Biochemist: How does an antibody grip a surface that mixes positive charges, which are costly to pull out of water, with greasy side chains that favor burial? Our target is UPF0102 protein CML12_02110 from Opitutae, and our binder is an Fv with heavy (HC) and light (LC) chains, each numbered sequentially.

The target sequence is: MVAQWVEGFILIGLMLKFPGIDKIFSAFQSRQWMWWRPKSWNSMSRSEKGARGEALARAYCSKKLGYRCLVRNWRSGRGEIDLICLDGTALVFVEVRLRPVGARISGVHSIDAEKKAVLRRTARAYLQGLKRQPKTYRFDVVSIAFSGSNQYKISHYRNVALF

The starting design is: VH: EVQLVQSGAEVKKPGESLKISCKGSGYNFTNHYIGWVRQMPGKGLEWMGDIWPSDSDITYSEKFKVQVTISADKSISTAYLQWSSLKASDTAMYYCARGIPDPQGIELRAFDYWGQGTLVTVSS VL: DIVMTQTPLSLSVTPGQPASISCRSSQSLLHGFGINFLHWYLQKPGQSPQLLIYKASDRLSGVPDRFSGSGSGTDFTLKISRVEAEDVGVYYCSQDLNVTITFGQGTKVEIK

Structure prediction before any mutation:
Amino acid sequence: MVAQWVEGFILIGLMLKFPGIDKIFSAFQSRQWMWWRPKSWNSMSRSEKGARGEALARAYCSKKLGYRCLVRNWRSGRGEIDLICLDGTALVFVEVRLRPVGARISGVHSIDAEKKAVLRRTARAYLQGLKRQPKTYRFDVVSIAFSGSNQYKISHYRNVALF
Amino acid sequence: EVQLVQSGAEVKKPGESLKISCKGSGYNFTNHYIGWVRQMPGKGLEWMGDIWPSDSDITYSEKFKVQVTISADKSISTAYLQWSSLKASDTAMYYCARGIPDPQGIELRAFDYWGQGTLVTVSS
Amino acid sequence: DIVMTQTPLSLSVTPGQPASISCRSSQSLLHGFGINFLHWYLQKPGQSPQLLIYKASDRLSGVPDRFSGSGSGTDFTLKISRVEAEDVGVYYCSQDLNVTITFGQGTKVEIK
């Protein structure tokens, strides 16, 4: 509710610039209530939570960090990279971690050695397939701690050592 | 065969609402951008916004952000463009279009398949 | 927003002769390790637009090889080596570098 209502307030704030906005706002809001009721984390399946987490991370990378996101869920063999993005001239491999608030292990510490090795091999496979090599590349982690019905907090760990 | 089929032409009055549709077939609907492009009579192309249907990641042109709503129902492979209150200046051809898959899977908003267009006429 | 400027806005060509259309962007479309986020479309009379070239130089499958794209950064060119009657219409460049997409104003190609 809070995140959805805050977005609605932003839209309301933008609409207040124009005469007659009350009529437009009323029509807009009545239709938006049917579409802006976000599903609670508690009512989501594991698959639905994962998809929402990846969507939040991608939006964060593109809109907050200014990355150009190139590929989602790139697979090679049994490995998968959640996001592949550009940050200027750098190619950025992004691992998305979704955990409840208060989880015992979170962020970069929840990536064990086997997972790191898979991520390295998968990233190298992507690089080998490119016509032109990037000037530099790195690995980032975007960790999403979720709580309540629809709350979350995003943490970004730039340049995690995997290579 | 990849196809995007849009809903039929609309004749409306100012102040009326409208929702037009774009149904994709012949491909995995959830793995491609669907963009909306306006073409006013005798004018060029204007990008209105797009959606990634798998997660409803929507981006709007700043010009159109408060004027229209973009949405999708991935269960029926359909994207939508909607107005709550039409204006005469909304008279135009509206296209939906699919983002191309790149061999490396790069998410591009280069549109390789286009719908046939929906002509919307708004007049009193 | 990134402004896309096409020249010429209109072009009259004798069949079988080459044609060249320029597209210039207000900022570089070259990103990362050599990707130019620049695309070319043709809208034939009475039809929806169709993609010809993406990433500046990659020809879409099924597009005749008389169409070629070149350029990098801010200056891009679409060439038609031998114009045919079916090539008439309005040509548009577009960019999708960041959040927004912008199109050039279009180049009308006619046969004389």
């Amino acid at each position: 509710m809070v995140a959805q209502w805050v977005e609605g307030f932003i839209l309301i704030g933008l609409m207040l610039k124009f005469p007659g906005i009350d009529k437009i706002f009323s029509a807009f809001q009545s239709r938006q209530w049917m579409w802006w009721r976000p599903k609670s984390w508690n009512s989501m399946s594991r698959s639905e939570k994962g998809a929402r987490g990846e969507a939040l991370a991608r939006a964060y990378c593109s809109k907050k960090l200014g990355y150009r996101c190139l590929v989602r869920n790139w697979r090679s063999g049994r490995g998968e990279i959640d996001l592949i993005c550009l940050d200027g001239t750098a190619l950025v491999f992004v691992e998305v971690r979704l955990r409840p608030v208060g989880a015992r292990i979170s962020g970069v510490h929840s990536i064990d050695a086997e997972k790191k090795a898979v991520l390295r091999r998968t990233a190298r496979a992507y690089l080998q397939g490119l016509k032109r090599q990037p000037k530099t590349y790195r690995f980032d982690v975007v960790s999403i701690a979720f709580s309540g019905s629809n709350q979350y907090k995003i943490s970004h760990y730039r340049n995690v050592a995997l290579f | 065969e990849v196809q995007l089929v849009q809903s039929g032409a609309e004749v409306k009055k100012p102040g009326e609402s409208l929702k037009i549709s774009c149904k994709g077939s012949g491909y995995n609907f959830t793995n491609h951008y669907i963009g909306w492009v306006r073409q006013m009579p005798g004018k060029g192309l204007e990008w209105m916004g797009d959606i990634w249907p798998s997660d409803s990641d929507i981006t709007y042109s700043e010009k159109f952000k408060v004027q229209v709503t973009i949405s999708a129902d991935k269960s029926i492979s359909t994207a939508y463009l909607q107005w709550s209150s039409l204006k005469a200046s909304d008279t135009a051809m509206y296209y939906c279009a699919r983002g191309i898959p790149d061999p490396q899977g790069i998410e591009l908003r280069a549109f390789d398949y286009w719908g046939q267009g929906t002509l919307v006429t708004v007049s009193s | 927003d990134i402004v896309m400027t096409q020249t010429p806005l209109s072009l009259s060509v004798t069949p079988g002769q080459p044609a060249s259309i320029s597209c210039r962007s207000s900022q570089s479309l070259l990103h990362g390790f050599g990707i130019n986020f620049l695309h070319w479309y043709l809208q034939k009379p009475g039809q929806s637009p169709q993609l010809l070239i993406y990433k500046a130089s990659d020809r879409l499958s099924g597009v005749p090889d008389r169409f070629s794209g070149s350029g990098s950064g801010t200056d891009f060119t679409l060439k038609i080596s031998r114009v045919e009657a079916e090539d008439v219409g309005v040509y548009y460049c577009s960019q999708d570098l960041n959040v927004t997409i912008t199109f050039g104003q279009g180049t009308k190609v006619e046969i004389k």

Structural biologist: Every structure and binding effect we discuss is inferred by computation, not measured. The starting design has no reliably predicted position on the target.

Biochemist: The first trial changes HC glycine 105 to arginine, LC glycine 32 to tyrosine and LC phenylalanine 33 to glutamate. What happens?

Structural biologist: It underperforms the start in silico. Neither design docks convincingly, so contacts cannot explain why. The start stays.

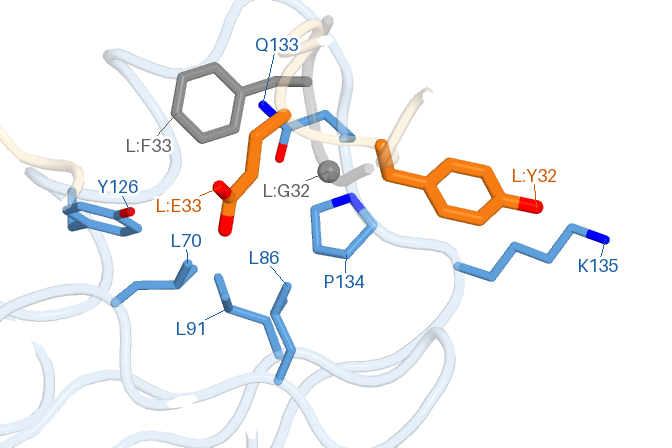
LC phenylalanine 33 to glutamate and glycine 32 to tyrosine near target Leu70, Leu86 and Pro134, with the old binder overlaid on the new pose (old side chains gray, new orange, target blue). The close-ups each come from a single predicted structure, whose polar contacts are dashed; the text goes by what most predictions agree on, which may be fewer bonds.

Biochemist: What about HC glutamine 104 to leucine with LC glycine 32 to serine?

Structural biologist: That pair outperforms the start in silico and becomes the best design so far. A defined pose appears: HC Leu104 rests against target Gly129 and Leu130, while LC Ser32 hydrogen-bonds to the backbone of target Thr89. Leucine suits a nonpolar surface and serine brings a hydroxyl, so either could contribute.

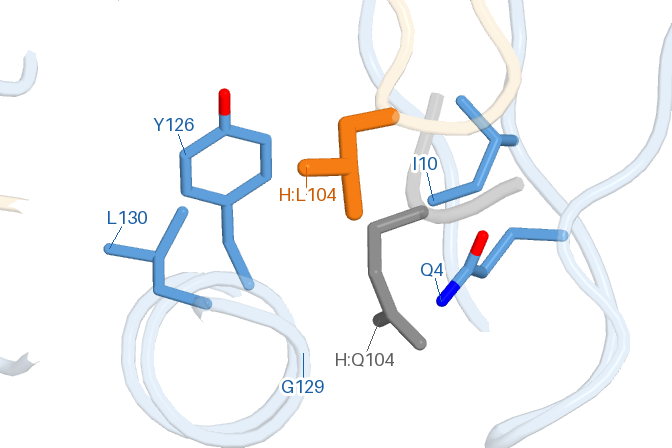
HC glutamine 104 to leucine, with target Tyr126, Gly129 and Leu130.

Biochemist: And HC aspartate 102 to asparagine, HC leucine 108 to arginine and LC valine 99 to alanine?

Structural biologist: They underperform badly in silico and are dropped. None of the original residues touches the target steadily, yet the pose becomes uncertain. Added positive charge may be unwelcome near the target's arginines, but that is conjecture.

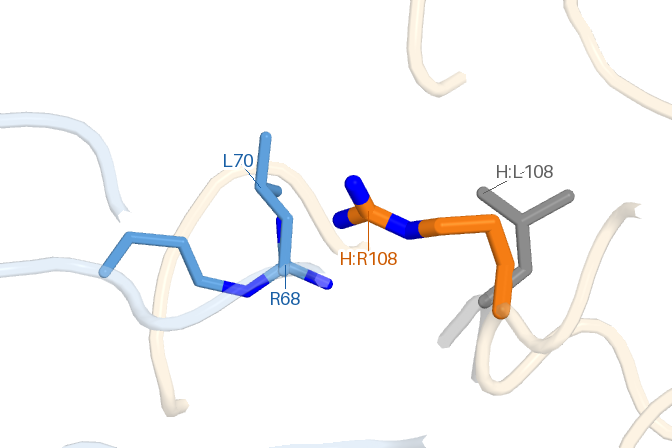
HC leucine 108 to arginine, overlaid on the earlier pose beside target Arg68 and Leu70.

Biochemist: How does HC aspartate 55 to tryptophan fare with LC valine 99 to phenylalanine?

Structural biologist: In silico it underperforms, so neither edit stays. HC Asp55 sits against target Ala55 and forms a salt bridge with target Arg72. Tryptophan cannot supply that charge, which may be why the variant has no dependable placement.

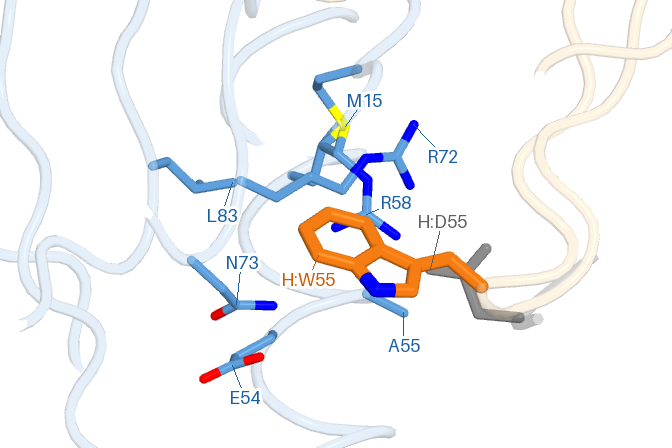
HC aspartate 55 to tryptophan, overlaid on the earlier pose near target Ala55, Arg58 and Arg72.

Biochemist: Suppose we change LC glycine 34 to aspartate and LC aspartate 96 to glycine?

Structural biologist: The variant underperforms in silico and is set aside. LC Gly34 only grazes target Arg132, but LC Asp96 holds target Arg68 through a salt bridge and a backbone hydrogen bond. Afterward there is no clear pose. Removing that acid is a plausible cause, though it is not tested alone.

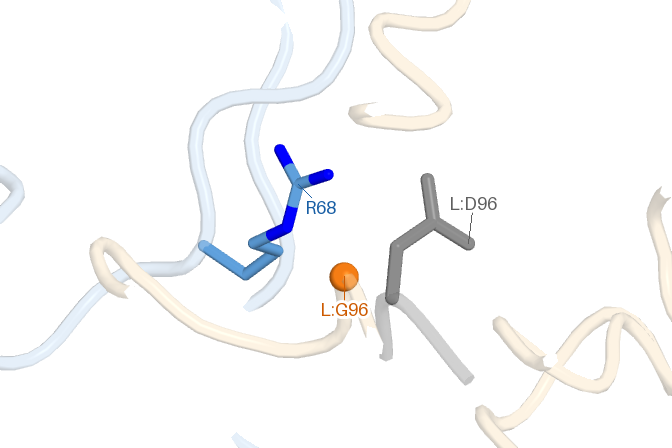
LC aspartate 96 to glycine, beside target Arg68.

Biochemist: What comes of LC phenylalanine 33 to isoleucine with LC valine 99 to glycine?

Structural biologist: This outperforms the best design so far in silico, and both edits carry forward. In the first LC binding loop, Phe33 lies against target Leu70, Leu86, Leu130 and Pro134. With the pose shifted, Ile33 brushes those residues plus target Leu91 and Arg132, and LC Gly99 just reaches target Arg68. Such light contacts don't readily explain the gain.

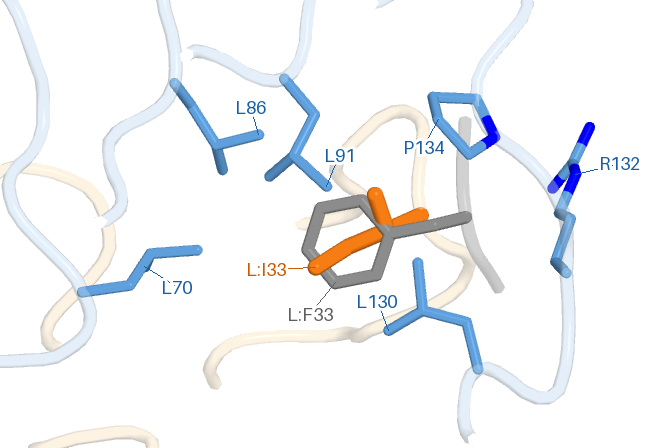
LC phenylalanine 33 to isoleucine, among target Leu70, Leu86, Leu91, Leu130 and Pro134.

Biochemist: And HC leucine 104 to valine with LC leucine 97 to aspartate?

Structural biologist: Together they underperform in silico, so both leucines stay. In the third HC binding loop, Leu104 contacts target Gly129 and makes a backbone hydrogen bond to target Tyr126, while LC Leu97 makes one to target Arg68. The pose moves and both bonds disappear, leaving the valine skimming target Val71 and the aspartate skimming Arg68. The leucines may help position their backbones.

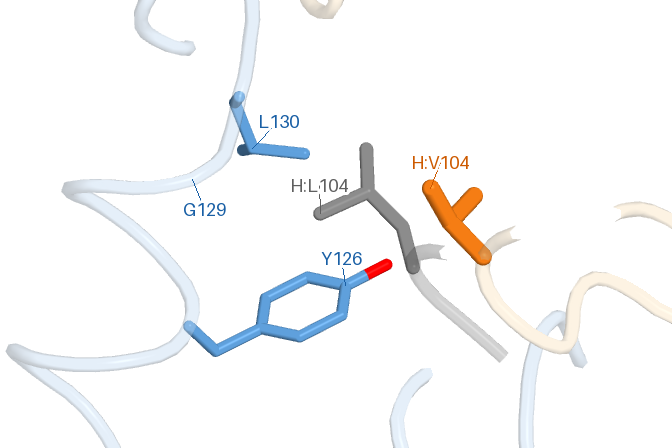
HC leucine 104 to valine, with target Tyr126, Gly129 and Leu130.

Biochemist: How about LC histidine 31 to valine and LC asparagine 98 to threonine?

Structural biologist: The pair outperforms in silico and is kept. LC Val31 retains the histidine's contact with target Leu86 but gives up its hydrogen bond to the backbone of target Gly88. LC Thr98, like the asparagine, hardly meets target Arg68. Nearby, LC Ile33 now settles against target Leu91, so a snugger nonpolar fit may be responsible.

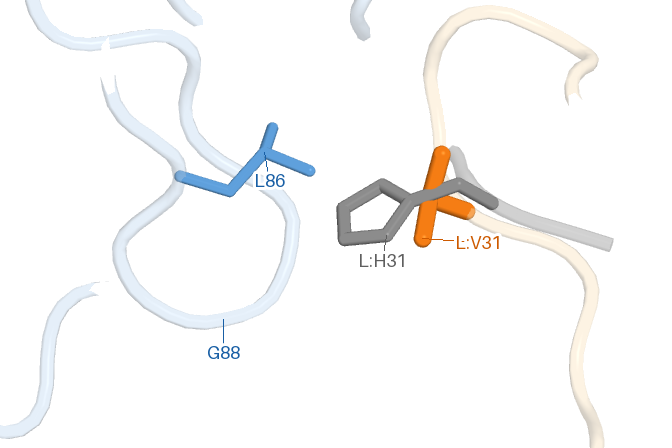
LC histidine 31 to valine, beside target Leu86 and Gly88.

Biochemist: What does LC isoleucine 33 to leucine do alongside LC threonine 100 to lysine?

Structural biologist: It underperforms in silico and is not adopted. The contacts offer no explanation. LC Leu33 still meets target Leu91, Leu130 and Pro134, LC position 100 has no steady contact either way, and HC Leu104 even gains contact with target Leu130.

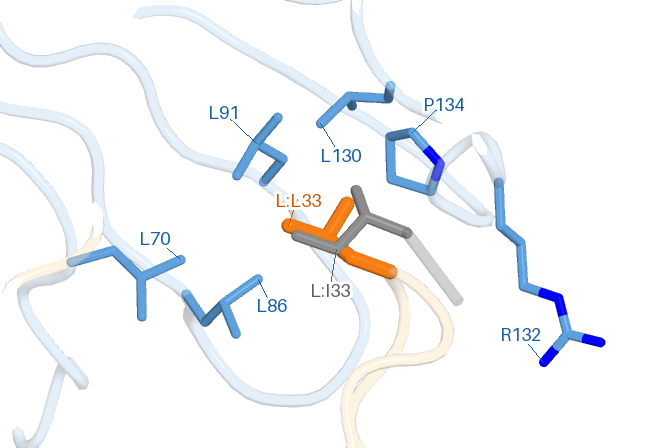
LC isoleucine 33 to leucine, among target Leu91, Leu130 and Pro134.

Biochemist: And LC isoleucine 33 to leucine with LC threonine 98 to alanine?

Structural biologist: That also underperforms in silico and is dropped. In a shifted pose, LC Leu33 loses target Leu91 and LC Ala98 loses the faint touch on target Arg68, although HC Leu104 gains target Leu130 and LC Phe37 gains Arg68. Isoleucine's shape may fit better, but both leucine trials include another edit.

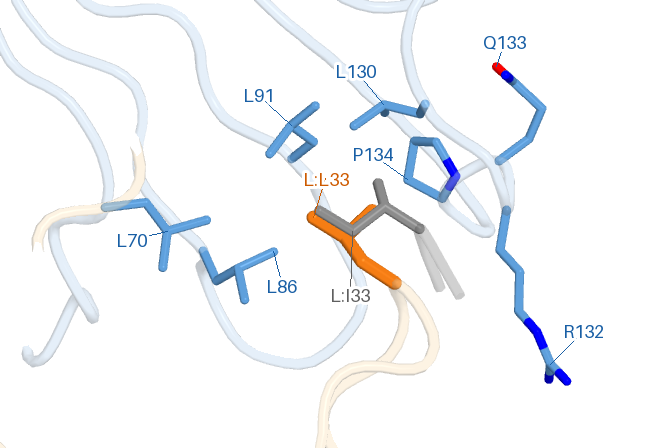
LC isoleucine 33 to leucine, with target Leu91, Leu130, Gln133 and Pro134.

Biochemist: What about LC isoleucine 33 to valine and LC glycine 34 to isoleucine?

Structural biologist: They underperform by a wide margin in silico, and neither stays. LC Val33 leaves the nonpolar patch and only grazes target Arg132, Gln133 and Lys135, while LC Ile34 takes over target Pro134. Valine may be too short, or replacing the flexible glycine may reshape the loop.

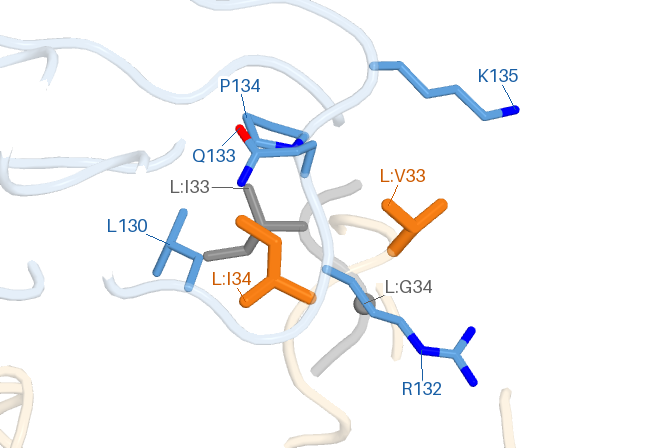
LC isoleucine 33 to valine and glycine 34 to isoleucine near target Arg132, Gln133 and Pro134, with the old binder overlaid on the new pose.

Biochemist: How do LC phenylalanine 37 to aspartate and LC threonine 98 to tryptophan fare?

Structural biologist: In silico they underperform severely and are discarded. Both original residues touch target Arg68 lightly, whereas Asp37 forms a salt bridge with it and Trp98 presses against it. But the pose shifts, LC Ile33 loses target Leu91, and LC Asp96 loses its backbone hydrogen bond to Arg68. The new contacts seem to come at the expense of established ones.

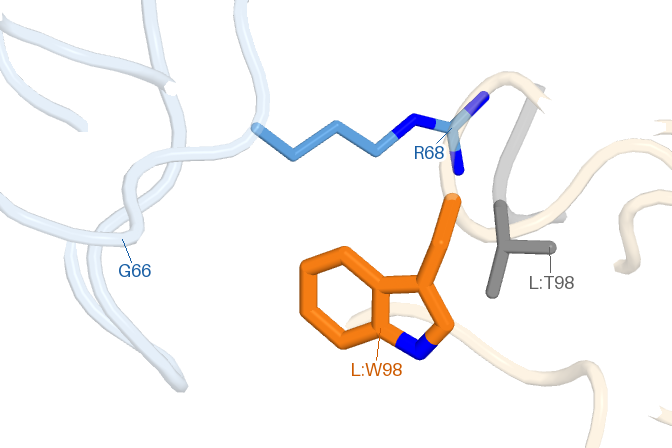
LC threonine 98 to tryptophan, beside target Gly66 and Arg68.

Biochemist: And HC tryptophan 52 to tyrosine with LC threonine 98 to aspartate?

Structural biologist: It roughly ties in silico, leaving the best design so far unchanged. Either ring lies against target Arg72, and LC Asp98 only brushes target Arg68, forming no salt bridge despite its charge.

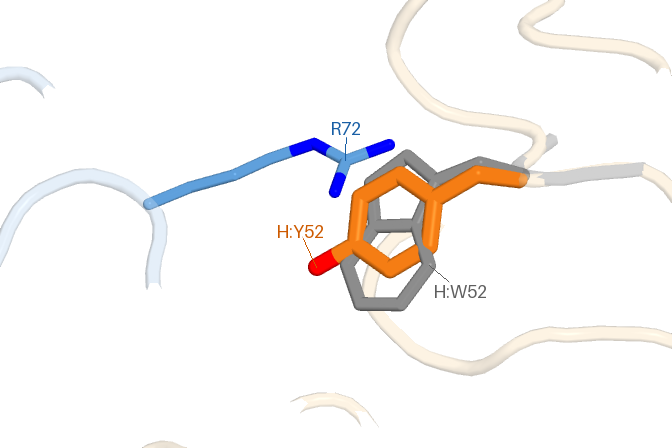
HC tryptophan 52 to tyrosine, beside target Arg72.

Biochemist: What happens with HC tryptophan 52 to histidine, HC glycine 99 to alanine and HC proline 101 to isoleucine?

Structural biologist: The combination outperforms in silico and is kept. HC His52 preserves the contact with target Arg72, and the other positions make no steady target contact before or after. HC Leu104 gains target Leu130, while HC Glu107 loses a salt bridge with target Arg58. The third HC loop may settle differently, but no single edit can take credit.

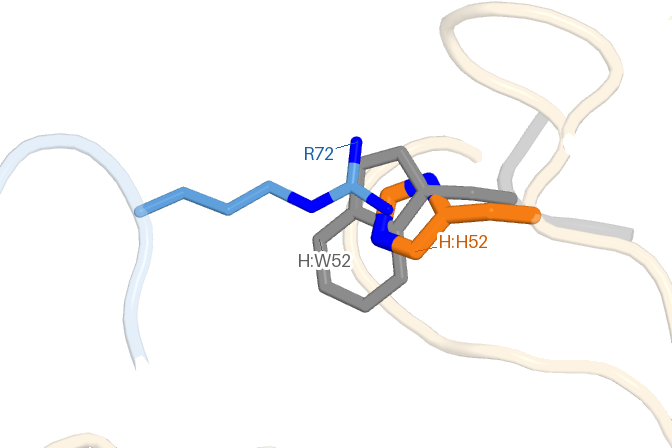
HC tryptophan 52 to histidine, beside target Arg72.

Biochemist: Which design is best overall?

Structural biologist: That one, which far outperforms the start in silico and has a confidently predicted interface. It carries the new residues His52, Ala99, Ile101 and Leu104 on HC, and Val31, Ser32, Ile33, Thr98 and Gly99 on LC.

Its sequence is: VH: EVQLVQSGAEVKKPGESLKISCKGSGYNFTNHYIGWVRQMPGKGLEWMGDIHPSDSDITYSEKFKVQVTISADKSISTAYLQWSSLKASDTAMYYCARAIIDPLGIELRAFDYWGQGTLVTVSS VL: DIVMTQTPLSLSVTPGQPASISCRSSQSLLVSIGINFLHWYLQKPGQSPQLLIYKASDRLSGVPDRFSGSGSGTDFTLKISRVEAEDVGVYYCSQDLTGTITFGQGTKVEIK

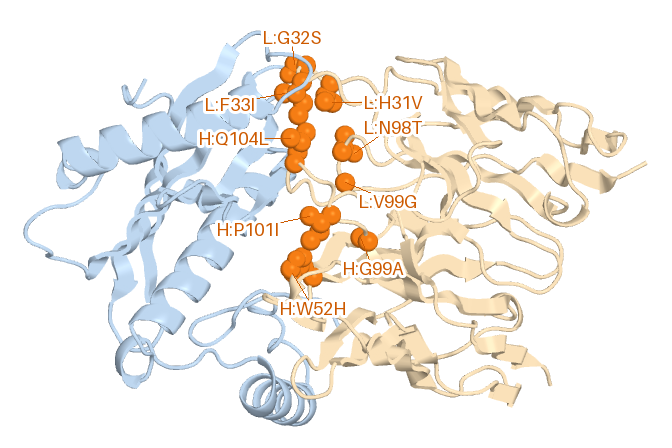
The whole final complex, with the target pale blue, the binder pale orange and side chains that differ from the start as orange spheres.

Biochemist: So what does this target want from a binder?

Structural biologist: The predictions favor well-placed acids for its arginines. Target Arg72 pairs with HC Asp55, Asp57 and Glu107, accompanied by a hydrogen bond with HC Tyr33 and a ring at HC position 52, where several kinds fit. Target Arg68 pairs with LC Asp96 and bonds to the backbones of LC Asp96 and Leu97.

For the nonpolar surface, they favor aliphatic side chains: HC Leu104 on target Tyr126 and Leu130, LC Val31 on target Leu86, and LC Ile33 on target Leu91, Leu130 and Pro134. HC Ile106 and the aromatic LC Phe37 cover target Leu70, and the small, polar LC Ser32 bonds to target Thr89.

Because the edits come in groups, the warnings are tentative. The predictions disfavor removing the acids at HC 55 or LC 96, adding positive charge to the third HC loop, shortening HC Leu104 or LC Ile33, replacing LC Gly34, and adding contacts to target Arg68 that displace the rest of the interface.